Minibinder variants against UPF0285 protein MmiEs2_12720

The target is UPF0285 protein MmiEs2_12720 from Methanosarcinaceae.

Target sequence: MIFLGVDHGTSAIRFAVMSDDLVRLFEIPRAKAGAMTLDELQRFIENNLGMSLSEIDLACLTYSMGDGISEICDLRFVQNRGVLETSGVGEKTNAGTKVFDLFAKDLCPAILLPGLHQNVPVTDARMQHFSHQASPEKIGIAFHAYSLGHRRFILSDIGSNTVTMAVLNNQILGAVDAAIFAPGTRHGPLDVNAIRAVDSGTQTANYAFSSAGVGDDKKALAFFVAMEISALDVLMKDYSASDYDILVAGSGGEEIEVRREISRLLQKPVESLGNRAAAIGCAEIARAVIFGEKSIFGIPVNFDLTAWEIRQGYGLEI

Starting binder sequence: MDFTVEAKEYRWKDQFGNNITKLSISAQNGDIKLKFKAFRIGDGKWYIRKPTEDEIEILKEVVKSL

All structures and binding outcomes described here come from computation, and none has been measured.

Step 1. Tyr47His, in the binder's fourth strand, is predicted to diminish binding sharply relative to the starting design. The tyrosine lies against target Ile310, Gly313 and Gly315, whereas the histidine variant cannot be placed on the target with confidence. A smaller, more polar ring probably covers this nonpolar patch poorly. The starting design remains the running best.

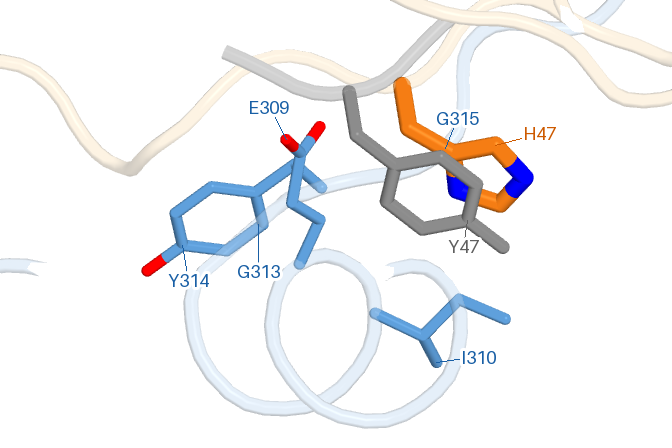
Tyr47His, with the old side chain in gray, the new one in orange, and target Glu309, Ile310, Gly313, Tyr314 and Gly315 in blue. Dashes in these pictures mark polar contacts in a single prediction; a bond that most other predictions lack is treated as absent in the text.

Step 2. Lys45Ala, in the loop before the binder's fourth strand, leaves predicted binding about the same. The lysine runs along target Gly315, Leu316 and Glu317, while alanine only grazes the last two. Elsewhere, binder Lys8 gains a salt bridge to target Asp20, and binder Arg49 stops resting against target Leu107. The long side chain appears dispensable, but the replacement brings no advantage and is not kept.

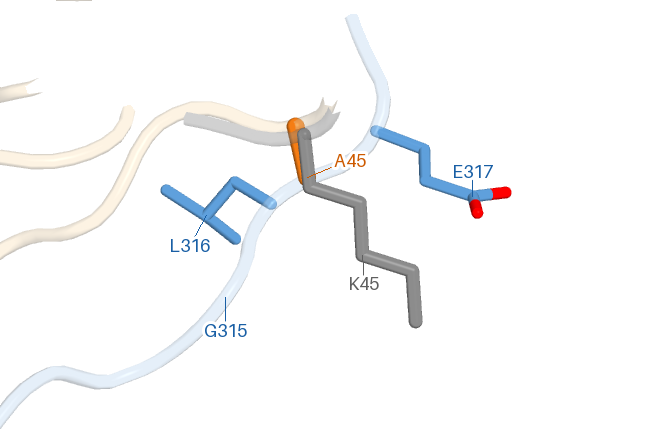
Lys45Ala beside target Gly315, Leu316 and Glu317.

Step 3. Lys37Thr, in the binder's third strand, is predicted to diminish binding. Lysine lies against target Glu55 and Asp57, with a hydrogen bond to the backbone of the first and a salt bridge to the second. Threonine, short and uncharged, makes no lasting contact. Binder Lys22 also loses its salt bridge to target Glu309, and binder Phe39 loses contact with target Leu305 and Thr306. The lysine's reach and charge may therefore steady its neighbors too, and it stays.

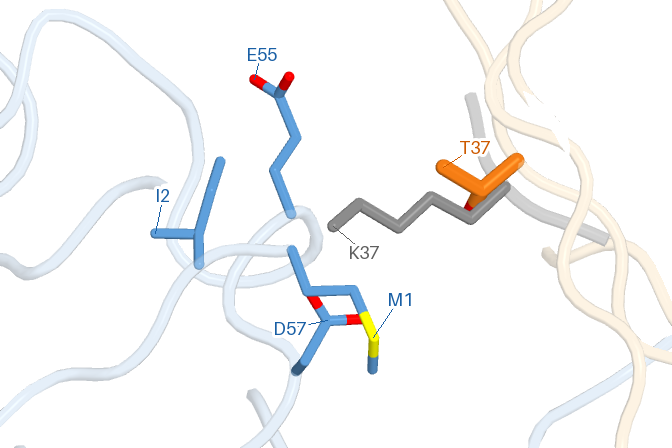
Lys37Thr with target Met1, Ile2, Glu55 and Asp57.

Step 4. With Lys35His, earlier in the same strand, predicted binding is essentially unchanged. Lysine leans on target Glu55, which histidine only brushes. That contact seems to contribute little, even though it lies close to the sensitive binder position 37. The running best keeps Lys35.

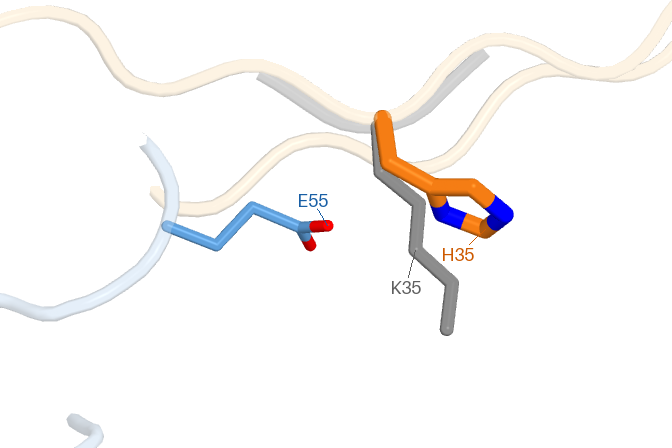
Lys35His next to target Glu55.

Step 5. Tyr10Gly, in the binder's first strand, is predicted to diminish binding greatly. Tyrosine sits against target Met1 and hydrogen bonds to its backbone, and with glycine no reliable bound arrangement emerges. Glycine removes the side chain and is also a poor strand former, so both lost contact and a looser strand may be responsible. The replacement is dropped.

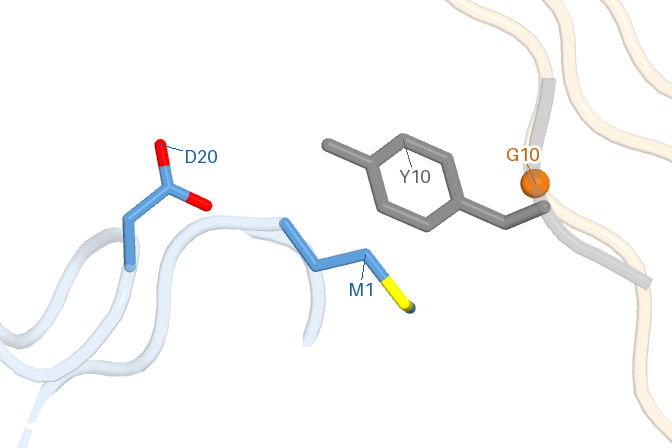
Tyr10Gly with target Met1 and Asp20.

Step 6. Asp14Tyr, further along the first strand, is also predicted to diminish binding by a wide margin. The aspartate only skims target Gly292 and Thr306, so its contacts do not explain a loss this large, and the variant's position on the target is uncertain. One possibility is that a bulky ring has no room here. Asp14 is retained.

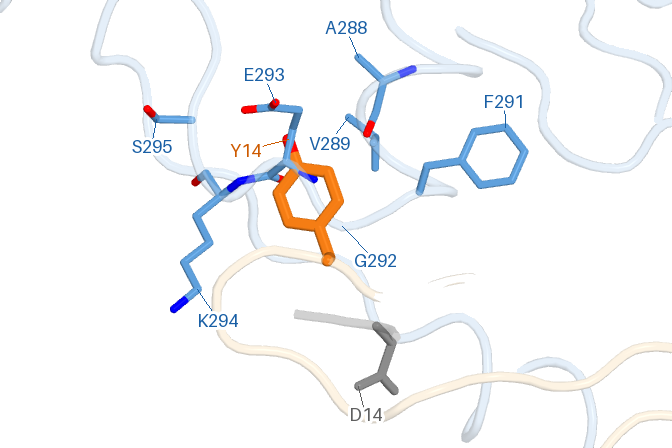
Asp14Tyr, overlaid on the earlier design's pose, with nearby target residues including Val289, Phe291, Gly292, Glu293 and Lys294.

Step 7. Phe16Lys, in the loop after the binder's first strand, is predicted to boost binding. Phenylalanine rests against target Asp304, while lysine forms a salt bridge with it, and a positive charge is plausibly the better partner for a carboxylate. Next door, binder Gln15 trades its hydrogen bond to the backbone of target Phe303 for bonds to the backbones of Val289 and Glu293, and meets target Lys294. Binder Lys37 loses some contact with target Glu55. This variant becomes the running best.

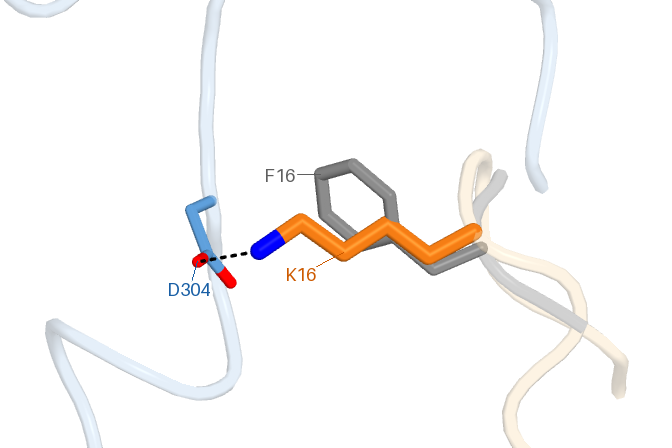
Phe16Lys beside target Asp304.

Step 8. Lys13Gln, in the binder's first strand, makes no appreciable difference to predicted binding. Both side chains have only marginal contact with target Phe291 and Gly292, which suggests that the positive charge does little for the interface. The replacement is not carried forward.

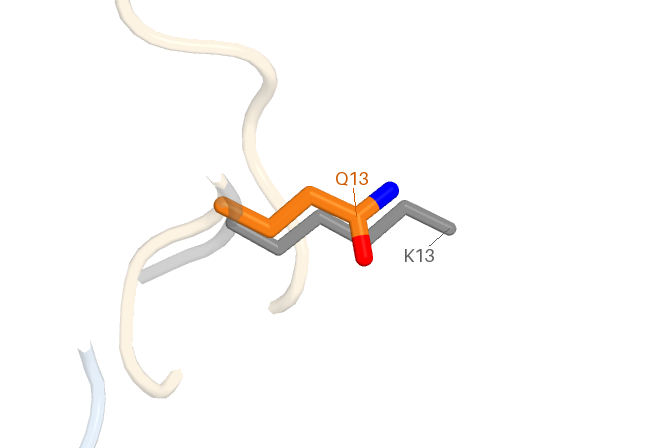
Lys13Gln, with no target residue near enough to be drawn.

Step 9. After Arg49Phe, in the loop following the binder's fourth strand, predicted binding stays about level. Arginine hydrogen bonds to the backbones of target Asp106 and Leu107 and lies against Trp308. Phenylalanine gives up those bonds but keeps the tryptophan contact and adds target Ser54 and Gln312, while binder Ile56 reaches target Tyr314. The new packing may offset the lost polar contacts. Arg49 stays in the running best.

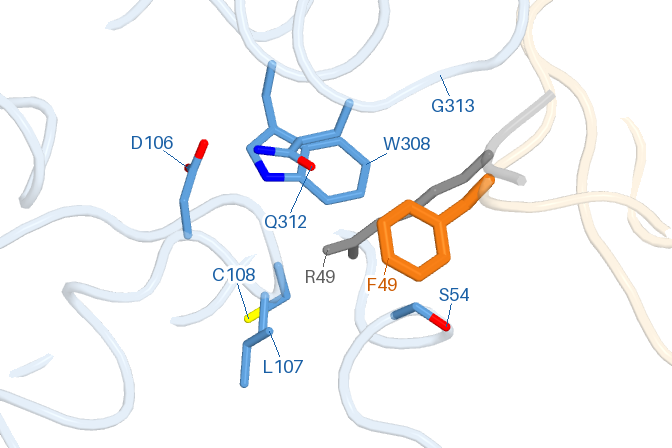
Arg49Phe among target residues including Ser54, Asp106, Leu107, Trp308 and Gln312.

Step 10. Glu55Met, in the binder's helix, is predicted to boost binding. Neither side chain has a persistent contact with the target, so the contacts do not account for the gain. An indirect effect is possible, through the binder's own packing or the removal of a negative charge from a binder facing several acidic residues. Met55 joins Lys16 in the running best.

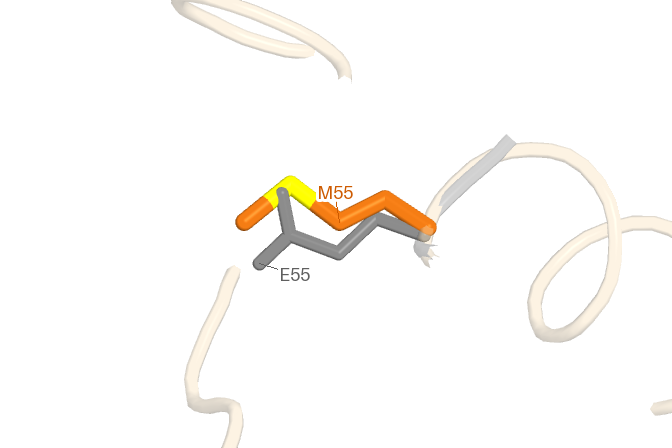
Binder replacement Glu55Met, with no target residue close enough to show.

Step 11. Leu59Tyr, a turn further along the helix, is predicted to diminish binding. Leucine touches target Ile318, whereas tyrosine settles against Leu316 instead, and binder Lys60 loses Ile318 as well. Binder Lys45 exchanges contact with target Leu316 for a salt bridge to Glu317, and binder Lys37 loses its hydrogen bond to the backbone of target Glu55. The larger ring seems to disturb the fit around the target's last residue, and Leu59 is kept.

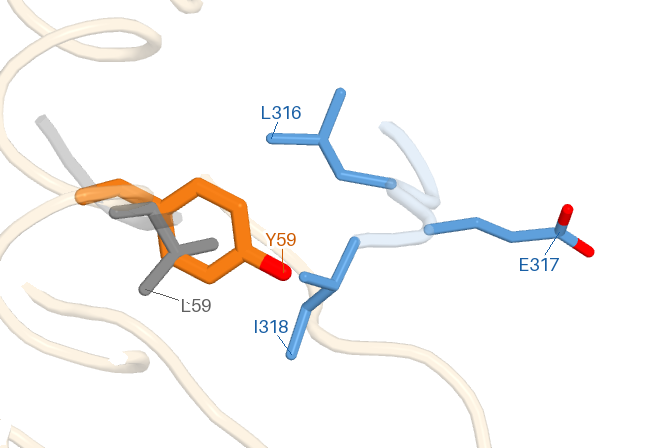
Leu59Tyr with target Leu316, Glu317 and Ile318.

Step 12. Trp46Asn, in the binder's fourth strand, is predicted to diminish binding severely. The tryptophan pairs backbone to backbone with target Leu316 and lies against Ile318, while the asparagine variant yields no trustworthy model of the complex. Asparagine could in principle make the same backbone bond, so the likely causes are its lack of a broad nonpolar surface and its weak preference for strands. The running best is unchanged.

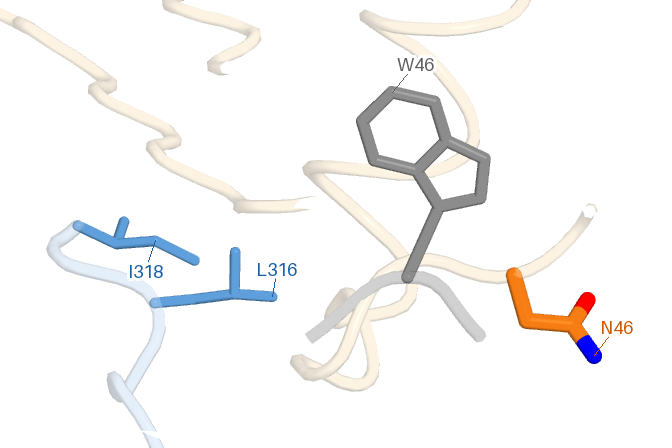
Trp46Asn beside target Leu316 and Ile318.

Step 13. Ile48Ala, on the same strand, is predicted to diminish binding. The backbone hydrogen bond with target Tyr314 survives, but alanine no longer reaches target Leu316. Binder Lys45 loses its packing along target Gly315 to Glu317, although it gains a salt bridge to Glu317. New contacts from binder Tyr47 to target Tyr314 and from binder Pro51 to target Leu316 apparently fail to compensate. The replacement is set aside.

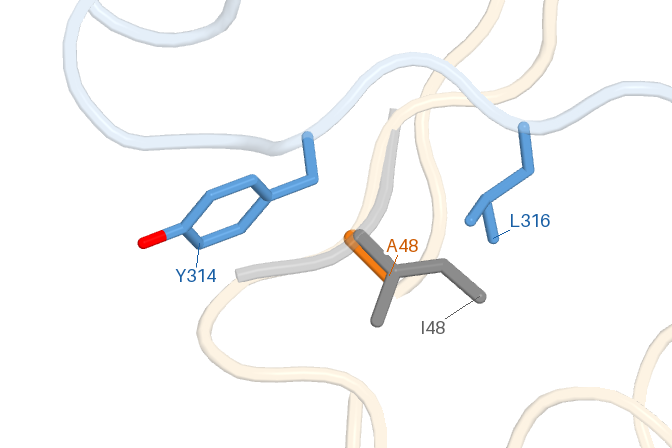
Ile48Ala with target Tyr314 and Leu316.

Step 14. Ile41Val, in the binder's third strand, is predicted to boost binding. Isoleucine touches target Thr306 and Ile310, and valine, a carbon smaller, keeps only Thr306. Meanwhile, binder Trp12 gains target Leu305, binder Tyr47 gains target Tyr314, and binder Asp14 is no longer close to the like charge of target Asp304. The smaller side chain may let the surrounding sheet settle more comfortably. Val41 enters the running best alongside Lys16 and Met55.

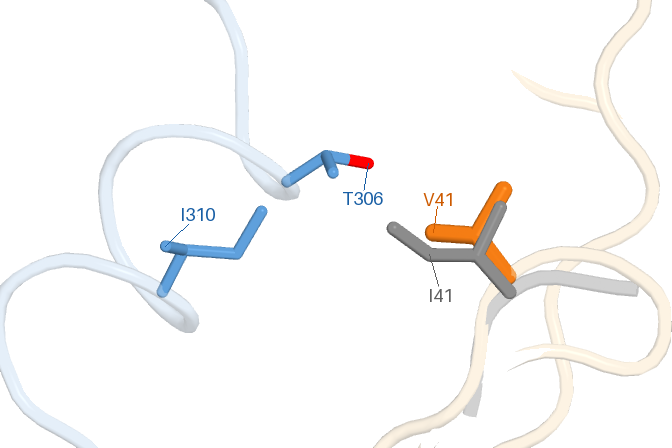
Ile41Val next to target Thr306 and Ile310.

Step 15. Phe39Tyr, also in the third strand, is predicted to diminish binding steeply. Phenylalanine nestles against target Leu305, Thr306 and Glu309. Tyrosine adds a hydrogen bond to target Asp57 and touches Ile310 in place of Thr306, while binder Lys22 and Lys37 gain contacts with target Asp57 and Ser54, respectively. However, binder Trp12 loses target Leu305, binder Gln15 loses target Val289 and Lys294, and binder Asp14 again approaches target Asp304. Accommodating the hydroxyl seems to shift the binder at a cost that the new bonds cannot repay. Phe39 stays.

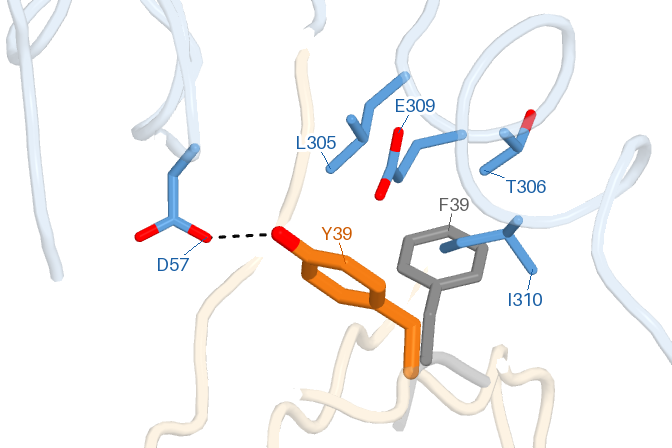
Phe39Tyr with target Asp57, Leu305, Thr306, Glu309 and Ile310.

Step 16. Lys13Arg, in the binder's first strand, leaves predicted binding much as it is. Arginine, like lysine, only just reaches target Phe291 and Gly292. Together with the glutamine of step 8, this points to a peripheral position that accepts long polar side chains, charged or not. Lys13 is retained.

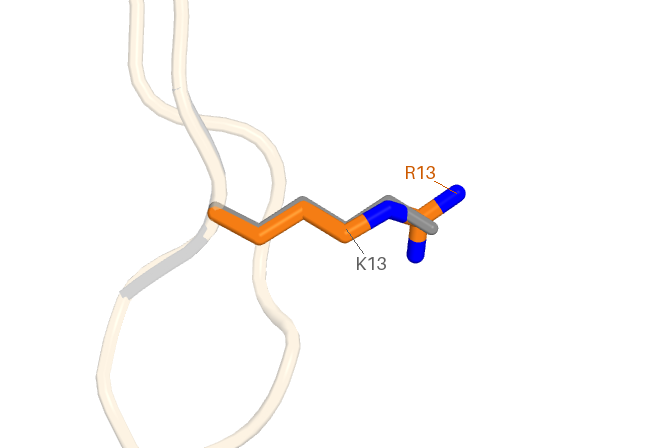
Lys13Arg, with no target residue within drawing distance.

Step 17. Ile48Thr, in the binder's fourth strand, is predicted neither to boost nor to diminish binding noticeably. Threonine preserves both the backbone bond with target Tyr314 and the contact with Leu316. Binder Arg49 and Pro51 gain target Gln312 and Leu316, respectively, while binder Lys45 loses target Leu316 and Glu317 and binder Tyr47 loses target Gly313. Unlike alanine, threonine shares isoleucine's branched shape, which may matter more here than being wholly nonpolar. The running best keeps Ile48.

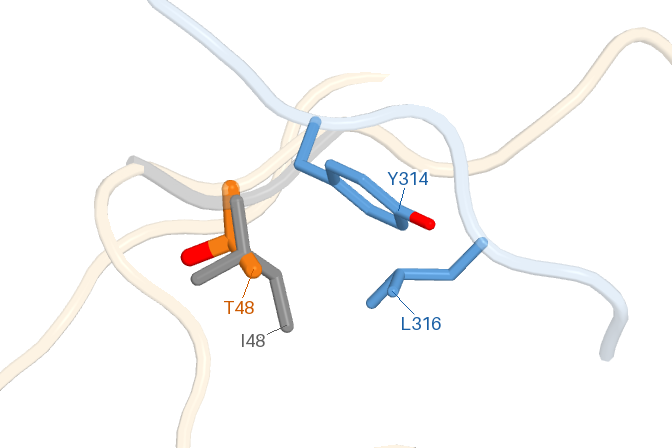
Ile48Thr beside target Tyr314 and Leu316.

The best design overall is that of step 14, which carries Phe16Lys+Ile41Val+Glu55Met. Together these replacements are predicted to boost binding greatly over the starting design, and the interface is modelled with confidence.

Final binder sequence: MDFTVEAKEYRWKDQKGNNITKLSISAQNGDIKLKFKAFRVGDGKWYIRKPTEDMIEILKEVVKSL

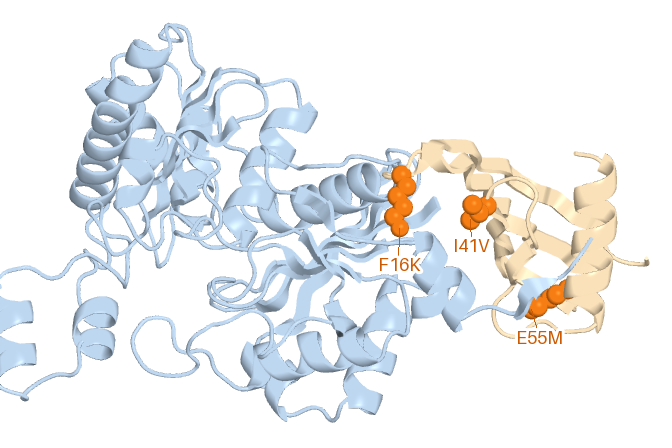
The final complex, with the target in pale blue, the binder in pale orange, and the side chains from Phe16Lys+Ile41Val+Glu55Met as orange spheres.

Against this target, the predictions favor a binder strand that pairs with the target's C-terminal strand and covers it with sizeable side chains. Binder Trp46 and Ile48 supply the backbone bonds to target Leu316 and Tyr314, and binder Tyr47 covers target Ile310 and Gly313 to Gly315. Large aromatic residues are preferred at binder positions 46 and 47, and a branched isoleucine or threonine at 48. In the binder's helix, leucine at 59 suits target Ile318 better than tyrosine does.

Across the rest of the sheet, the predictions favor binder Tyr10 against target Met1, a ring without a hydroxyl at binder position 39, and a compact valine at 41. Binder Trp12 and Gln15 also make broad contact, although neither is varied here. Lysines at binder positions 16 and 37 complement target Asp304 and Asp57. Methionine is favored over glutamate at binder position 55 for reasons the contacts do not show, while positions 13, 35, 45 and 49 tolerate the replacements tried.

The changes to avoid, on these predictions, are shrinking the aromatic residues at binder positions 10, 46 and 47, cutting 48 back to alanine, putting a short neutral residue at 37, and introducing tyrosine at 14, 39 or 59.